# Minibinder design against a bacterial flavodoxin-like domain

The starting design is a 72-residue helical minibinder set against a bacterial flavodoxin-like fold domain-containing protein. All structures and binding effects described here are inferred by computation, and none has been observed.

Target sequence: MPKTLIILAHPDLSQSVVNKQWAAALKQHADRFTVHELYAAYPQGKIDVAAEQKLIEAHGALVWQFPVYWFNCPPLLKQWFDDVLTHGWAYGSKGKALTGRKIALAVSLGAPAEDYRADGAVGCSVADVLRPFELTAKYCGADYRPPFAFHTIDSNAGYSEAARKAVEQSAADYLARLEALQQA

Starting binder sequence: MSIEEYLKDPENKEQREEFLKQYREYKELVKENDRKGGTIEDLREIQRKFREKVEKEFGISVLFFFIQNRNI

A model of the two together, with the target as the first chain:
């Protein structure tokens, strides 16, 4: 079974409470997961398109992992979509690289789940926020799978012990979700 | 912008002392939850109640502070 590729887009992973733990959990299973840290690979923002495309071709399922900033992804991941998903590779009559490929999102969110409702402070669901990525994957012919989402508890002064345990559990849940993704 | 930065703004001076009092009370409830071995669900309820009280009493939205959290 080919390994799952995680394209992790966090601008400062060393300071991440959530995405750092998720990455660490996946790296303990390097026989099944490749964690590709986009900001570390391209500190100058010059994405090597051919290298990214070859990396995807060498893997099975693809996961886009990022924190939700301003209801969207970090800018380098947006650039990755614009640069890497080329006509004749990702879409178009000869662009079959993503056809039937399992693609899922893995996102951390600062605001609590109750805000992501029609009657909540955000006013729409997480699924609504993630729709552009779903549409991107589907337009390229991928098998878009349900996202993994974790709502952090922000205390401005850091995380309480209960919150830290919840982040630890989220990493275990994420690992289990990606193992299930591989089997589906 | 952090809540701390928001409260340092002179335009919010009048609100500062009462908010800080309530913020200290909130932080004590969070610490007590940890000492009791409280769940994440208990913690979310403490935070929801604090948020509702602050938004109602001070007419501010804390959603902005949640979406500005870059360390997630």
């Amino acid at each position: 079974m080919p390994k799952t590729l995680i394209i992790l887009a966090h601008p400062d992973l060393s300071q991440s409470v959530v995405n750092k733990q998720w990455a660490a959990a996946l790296k303990q299973h390097a026989d099944r997961f490749t964690v590709h840290e986009l900001y570390a690979a391209y500190p100058q923002g010059k994405i090597d398109v051919a290298a990214e495309q070859k990396l995807i071709e060498a893997h099975g399922a693809l996961v886009w992992q990022f924190p939700v900033y301003w209801f969207n992804c970090p800018p380098l991941l947006k650039q990755w979509f614009d640069d890497v998903l080329t006509h004749g590779w990702a879409y178009g009559s000869k662009g079959k690289a993503l056809t039937g490929r399992k693609i899922a999102l893995a996102v951390s969110l600062g605001a609590p789940a109750e805000d992501y409702r029609a009657d909540g402070a955000v006013g729409c669901s997480v699924a609504d926020v993630l729709r552009p990525f779903e549409l991107t994957a589907k337009y390229c012919g991928a098998d878009y799978r349900p996202p993994f989402a974790f709502h952090t508890i922000d205390s401005n002064a850091g995380y309480s012990e209960a919150a830290r345990k919840a982040v630890e559990q989220s990493a275990a849940d994420y690992l289990a979700r990606l193992e299930a993704l591989q089997q589906a | 912008m952090s809540i701390e930065e928001y409260l340092k703004d002179p335009e919010n001076k009048e609100q500062r002392e009462e908010f800080l009092k309530q913020y200290r009370e909130y932080k004590e409830l969070v610490k007590e939850n940890d000492r009791k071995g409280g769940t994440i669900e208990d913690l979310r309820e403490i935070q929801r109640k604090f948020r509702e009280k602050v938004e109602k009493e001070f007419g501010i939205s804390v959603l902005f502070f949640f979406i500005q959290n870059r360390n997630i």

Binder helix 3 lies against target Ile153, helix 2 reaches target Ser160 to Ala162, and helix 4 meets target Trp70, Ala121 and Val122. The C-terminal tail runs past target Tyr69 and ends with Ile72 nestled among target Pro67, Ser108, Leu109, Gly110 and Thr152.

Each mutant is compared with the parent sequence, the best design up to that point. Residues belong to the binder unless marked as the target's.

## Helix 3 and the C-terminal tail

The first mutant combines Tyr23Phe, Gln47Arg, Phe66Tyr and Arg70Pro, and is predicted to improve binding. Phe23 settles against target Asn156. Arg47 reaches further than glutamine, hydrogen-bonding to the target Gly110 backbone and lying along Pro112 and Ile153. Tyr66 stays on target Gly110 to Pro112, while Pro70 adds a backbone hydrogen bond to target His10 and may stiffen the tail. No single mutation can be credited, and all four pass into the parent sequence.

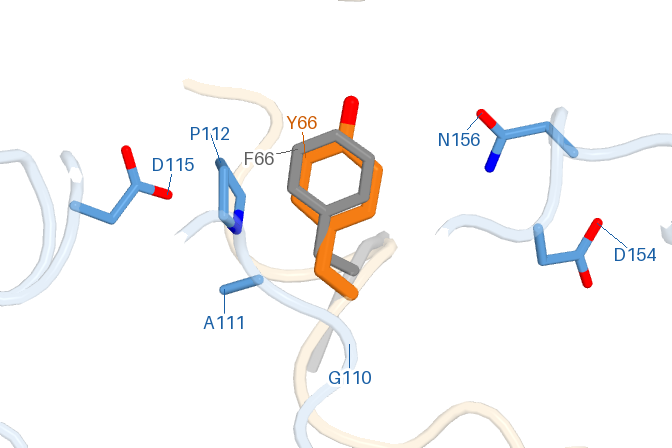
Phe66Tyr near target Gly110, Ala111 and Pro112, with the old side chain gray, the new one orange and target residues blue. These views use one predicted model apiece and draw its polar contacts as dashes; the text counts only contacts that most of the models share.

With Ile40Met, Leu43Arg, Gln68Glu and Asn69Ile, the predicted effect is strongly negative, and the binder has no reliable placement. In the parent, Leu43 rests on target Ile153 and Ala163, a nonpolar patch that probably suits arginine poorly. Ile69 also cannot form the side-chain hydrogen bond that asparagine offers target Asp154.

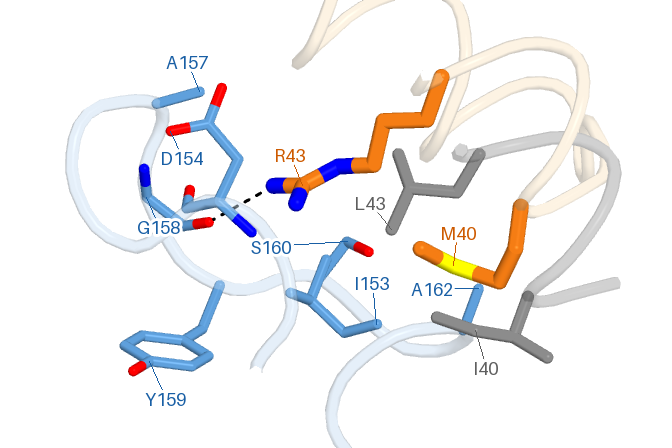
Leu43Arg and Ile40Met near target Ile153, Asp154 and Ala162.

Leu43Met, Arg47Phe and Ile72Val together are predicted to weaken binding. Met43 trades target Ile153 and Ala163 for Asp154, a poorer partner for a nonpolar chain. Phe47 keeps target Pro112 but lacks the hydrogen bond to Gly110, and the shorter Val72 loses target Pro67 and Tyr69.

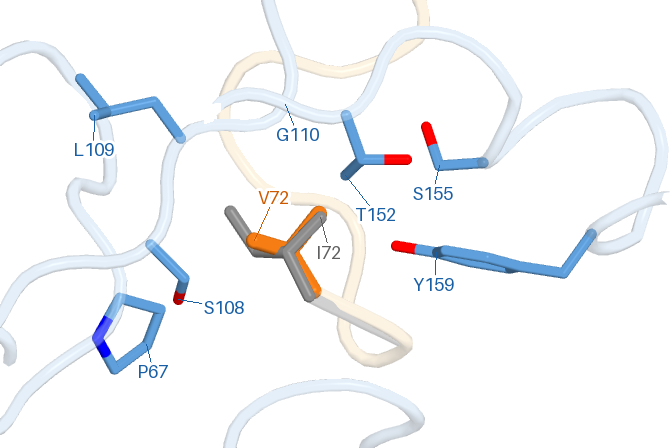
Ile72Val among target Pro67, Ser108, Leu109 and Thr152.

The modelled interaction gets much stronger with Gln15Ile, Ile67Leu and Asn71Asp. Position 15 has no lasting target contact either way, and Leu67 sits on target Trp70 and Phe71 as isoleucine did. The clearest difference is at 71: aspartate hydrogen-bonds to target Ser155 in place of Asp154, and its backbone pairs with target Val18 as well as Val17. A carboxylate is a good acceptor for a serine hydroxyl, which may contribute, though its effect is not isolated. This mutant becomes the parent.

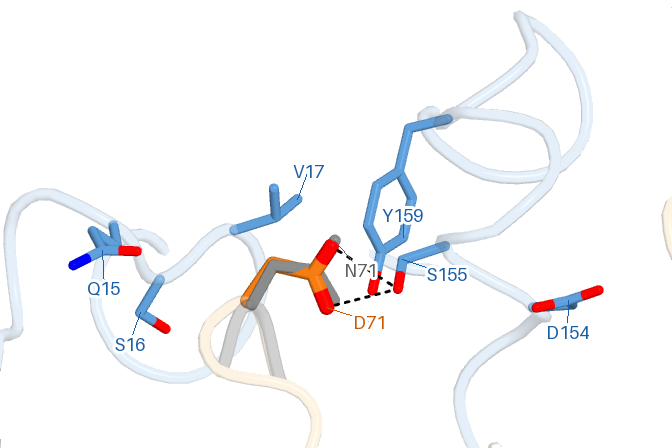
Asn71Asp beside target Val17, Asp154, Ser155 and Tyr159.

Ile40Val, Arg47Gln and Ile72Val are predicted to impair binding greatly. Val40 keeps target Ala166 but no longer reaches Ile153. Gln47 only grazes the surface that arginine covered, and Val72 gives up target Tyr69, Gly110 and Thr152. All three side chains shrink, so any of these losses could be involved.

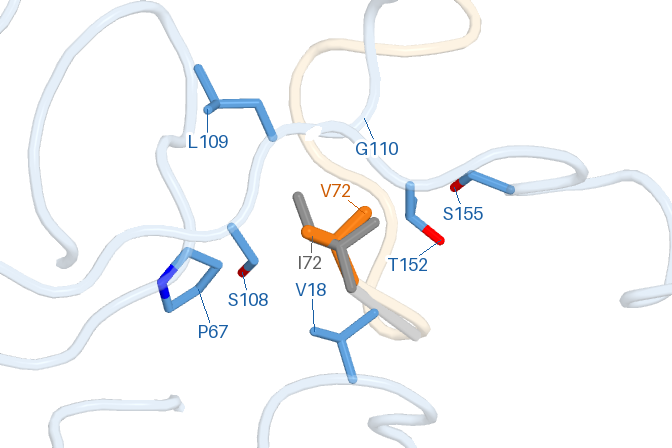
Ile72Val with target Pro67, Leu109, Gly110 and Thr152.

## The target's Asp154 to Ala162 stretch and aromatic loop

Tyr26Asn, Leu43Thr, Phe65Tyr and Gln68Val are predicted to destabilize the complex severely, leaving no dependable model of it. In the parent, Tyr26 hydrogen-bonds to target Asp154 and Gln68 to target Trp70. Asparagine may be too short for the first role, and valine has no polar side chain for the second. Threonine also offers target Ile153 less nonpolar surface than leucine.

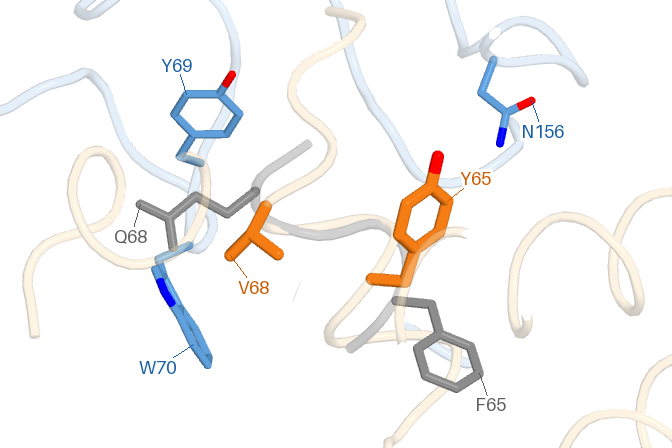
Gln68Val and Phe65Tyr with target Tyr69, Trp70 and Asn156.

For Phe23His, Arg44Ser and Leu63Val, the predicted effect is again very negative, and the binding position becomes uncertain. Serine probably cannot span the distance over which Arg44 meets target Ile153 and the His151 backbone. Valine may likewise fall short of target Ala121 and Val122, while histidine presents a more polar ring to target Asn156.

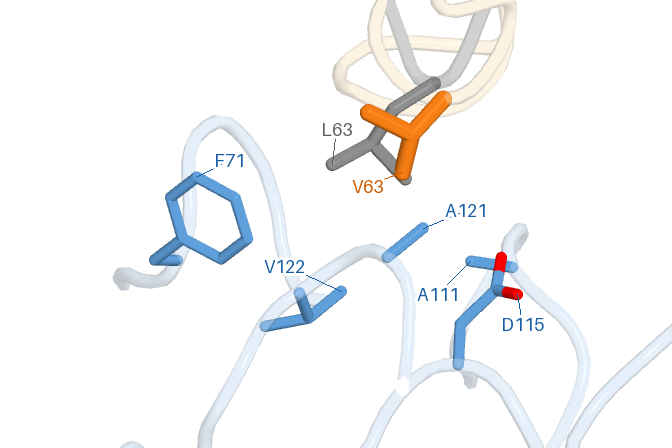
Leu63Val near target Phe71, Ala121 and Val122.

The mutant carrying Tyr66Ile, Asn69Gln, Pro70Glu and Asp71Glu is predicted to weaken binding sharply, with no trustworthy docked arrangement. It removes the ring lying over target Gly110 and Ala111 and alters three consecutive tail residues whose backbones hydrogen-bond to the target. Losing proline's constraint and adding negative charge near target Asp154 are both plausible causes.

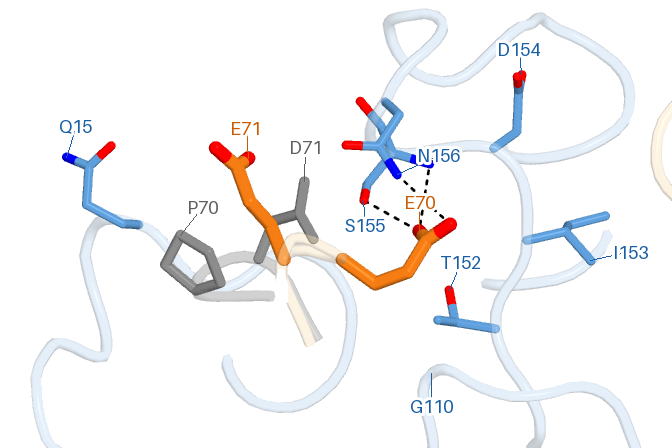
Asp71Glu and Pro70Glu near target Gln15, Asp154 and Ser155.

Ile3Arg, Asp34Ser and Arg47His make the modelled interaction far weaker, and where the binder sits is unresolved. The parent uses Ile3 against target Asn156, Asp34 to hydrogen-bond to the backbone of target Glu161 and Ala162, and Arg47 at target Gly110. Those two target residues begin a helix, where exposed backbone NH groups welcome a carboxylate, so Ser34 may be a poor substitute.

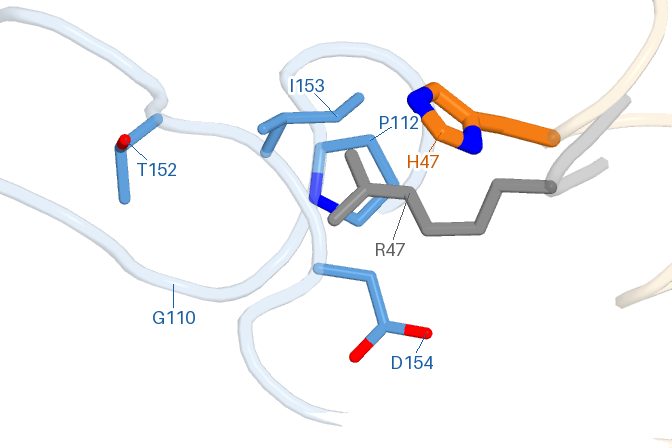
Arg47His laid onto the parent's pose, near target Gly110, Pro112 and Ile153.

Tyr26His, Asp34His and Pro70Val also have a large negative predicted effect and yield no convincing complex. Histidine is shorter than Tyr26, which reaches target Asp154, and it lacks the carboxylate of Asp34. Valine removes the proline ring that leans on target Gln15. The shared change of position 34 with the previous mutant is suggestive, but does not isolate it.

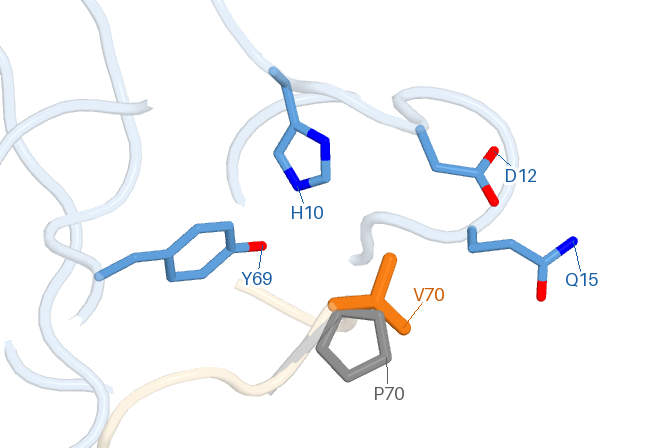
Pro70Val beside target His10, Gln15 and Tyr69.

## Helices 3 and 4 and the terminal pocket

Arg47Gln, Val62Thr and Ile72Val are predicted to strengthen binding, and this mutant is the new parent. Gln47 loses the hydrogen bond to target Gly110, Thr62 makes no persistent target contact, and Val72 rests on a smaller patch, target Ser108 and Leu109. Elsewhere, Arg48 meets target Glu114, the Phe65 backbone bonds to target Asn156, and Asp71 closes on target Val17.

Contacts at the mutated positions do not explain the gain. The same mutations at 47 and 72 fared much worse alongside Ile40Val, which suggests that keeping Ile40, adding Thr62, or both make the difference.

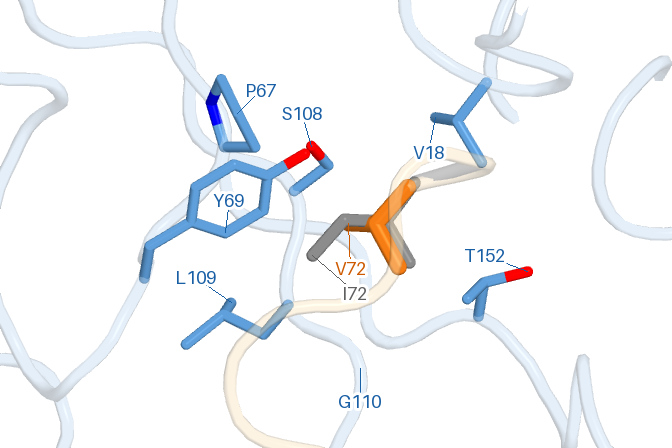
Ile72Val near target Pro67, Tyr69, Ser108 and Leu109.

Ile3Gln, Arg51Pro and Phe65Ser are predicted to destabilize the complex greatly, and the binder cannot be placed with confidence. Proline removes the salt bridge from Arg51 to target Asp115 and probably disrupts helix 3. Ile3 and Phe65 both make backbone hydrogen bonds to target Asn156, which polar replacements could disturb by altering the binder's fold.

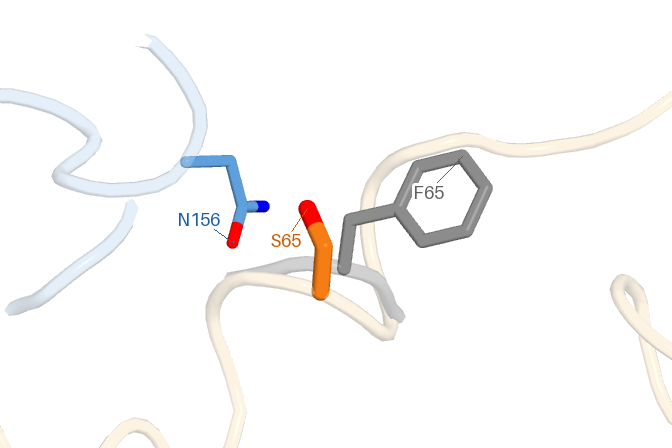
Phe65Ser next to target Asn156.

Predicted binding is heavily impaired by Gly38Val, Phe65Leu, Leu67Glu and Pro70Ala. Glu67 keeps its backbone pairing with target Trp70 but loses Phe71, and a charge is likely unwelcome beside these aromatic rings. Ala70 loses target Gln15, and Ile3 comes away from target Asn156. Val38 and Leu65 change little in their own contacts.

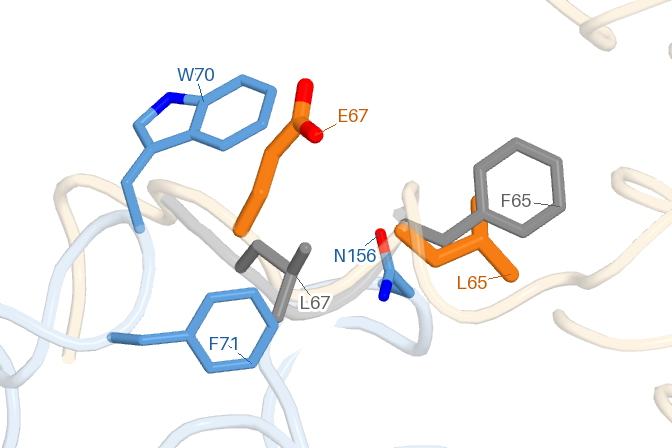
Leu67Glu and Phe65Leu with target Trp70, Phe71 and Asn156.

With Ile40Val, Leu67Thr, Asp71Glu and Val72Ile, the modelled interaction gets weaker. Val40 loses target Ala166, while Thr67 retains both aromatic neighbours. The longer Glu71 still hydrogen-bonds to target Ser155 but loses Tyr159. Ile72 regains target Pro67, Tyr69, Gly110 and Thr152, so filling this pocket more fully does not by itself ensure a better design.

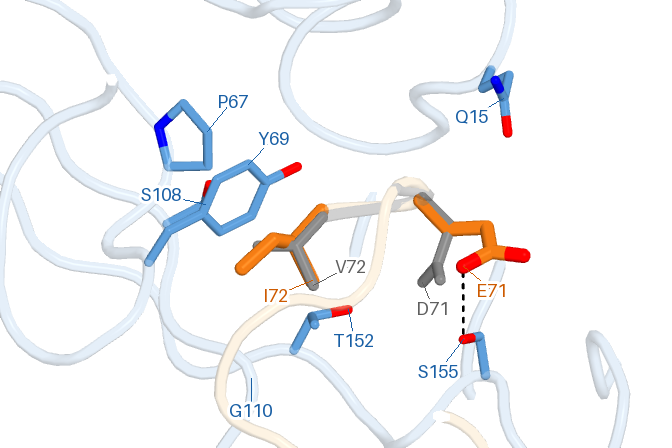
Val72Ile and Asp71Glu near target Pro67, Tyr69, Thr152 and Ser155.

Ser2Asn, Leu43Met and Asn69Arg are predicted to impair binding. Position 2 remains at the fringe of target Asn156. Arg69 gains a salt bridge to target Asp154 and hydrogen bonds to target Ser155 and the Ile153 backbone. However, Met43 loses target Ala163, and Phe65 loses its backbone bond to target Asn156. The new polar contacts may not repay these losses or the cost of shedding water.

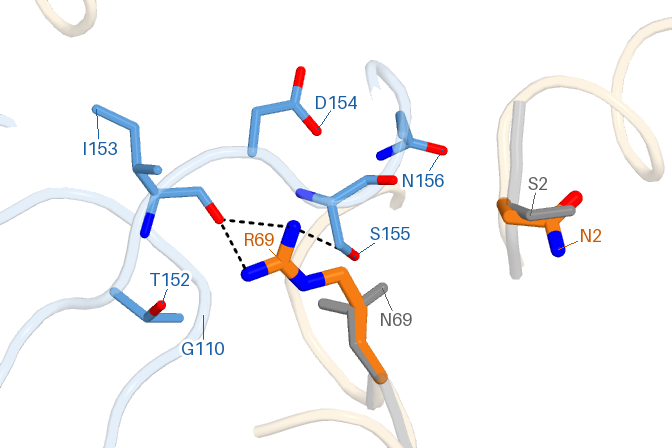
Asn69Arg and Ser2Asn near target Ile153, Asp154, Ser155 and Asn156.

## The whole interface

The best design overall is the parent formed by Arg47Gln, Val62Thr and Ile72Val. It is predicted to bind much more strongly than the starting design, with a confidently modelled interface. It carries Gln15Ile, Tyr23Phe, Val62Thr, Phe66Tyr, Ile67Leu, Arg70Pro, Asn71Asp and Ile72Val, with position 47 back at glutamine.

Final binder sequence: MSIEEYLKDPENKEIREEFLKQFREYKELVKENDRKGGTIEDLREIQRKFREKVEKEFGISTLFFYLQNPDV

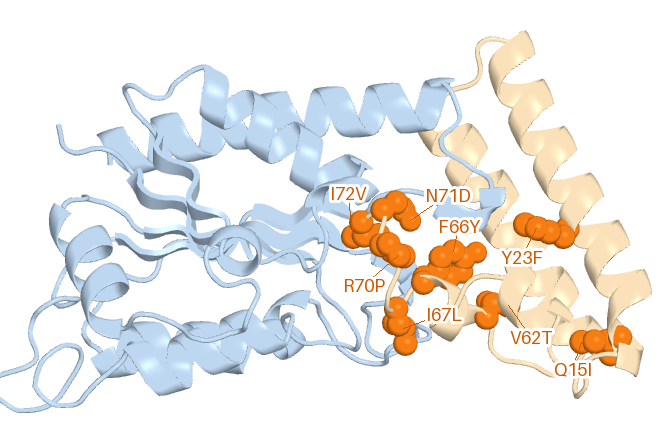
The final complex, with the target pale blue, the binder pale orange and side chains that differ from the start as orange spheres.

## What the target wants

Because mutations always come in groups, preferences at individual positions are inferences. The predictions favor a tail anchored by backbone hydrogen bonds, with a nonpolar residue at 67 against target Trp70 and Phe71, glutamine at 68, proline at 70, and aspartate at 71 facing target Ser155 and Tyr159. Valine or isoleucine can occupy the pocket at 72, depending on the other mutations.

On the helices, they favor Ile40 and Leu43 over target Ile153 and the nearby alanines, Leu63 on target Ala121 and Val122, and aromatic rings at 23, 26 and 66. The main polar anchors are Asp34 at the start of the target's Glu161 helix, Arg44 at the target His151 backbone, and Arg51 opposite target Asp115. Position 47 accommodates arginine or glutamine.

The predictions argue against replacing Ile40, Leu43 or Asp34, lengthening Asp71, putting charge at 67, or placing proline within helix 3. Extra contacts alone do not guarantee stronger predicted binding.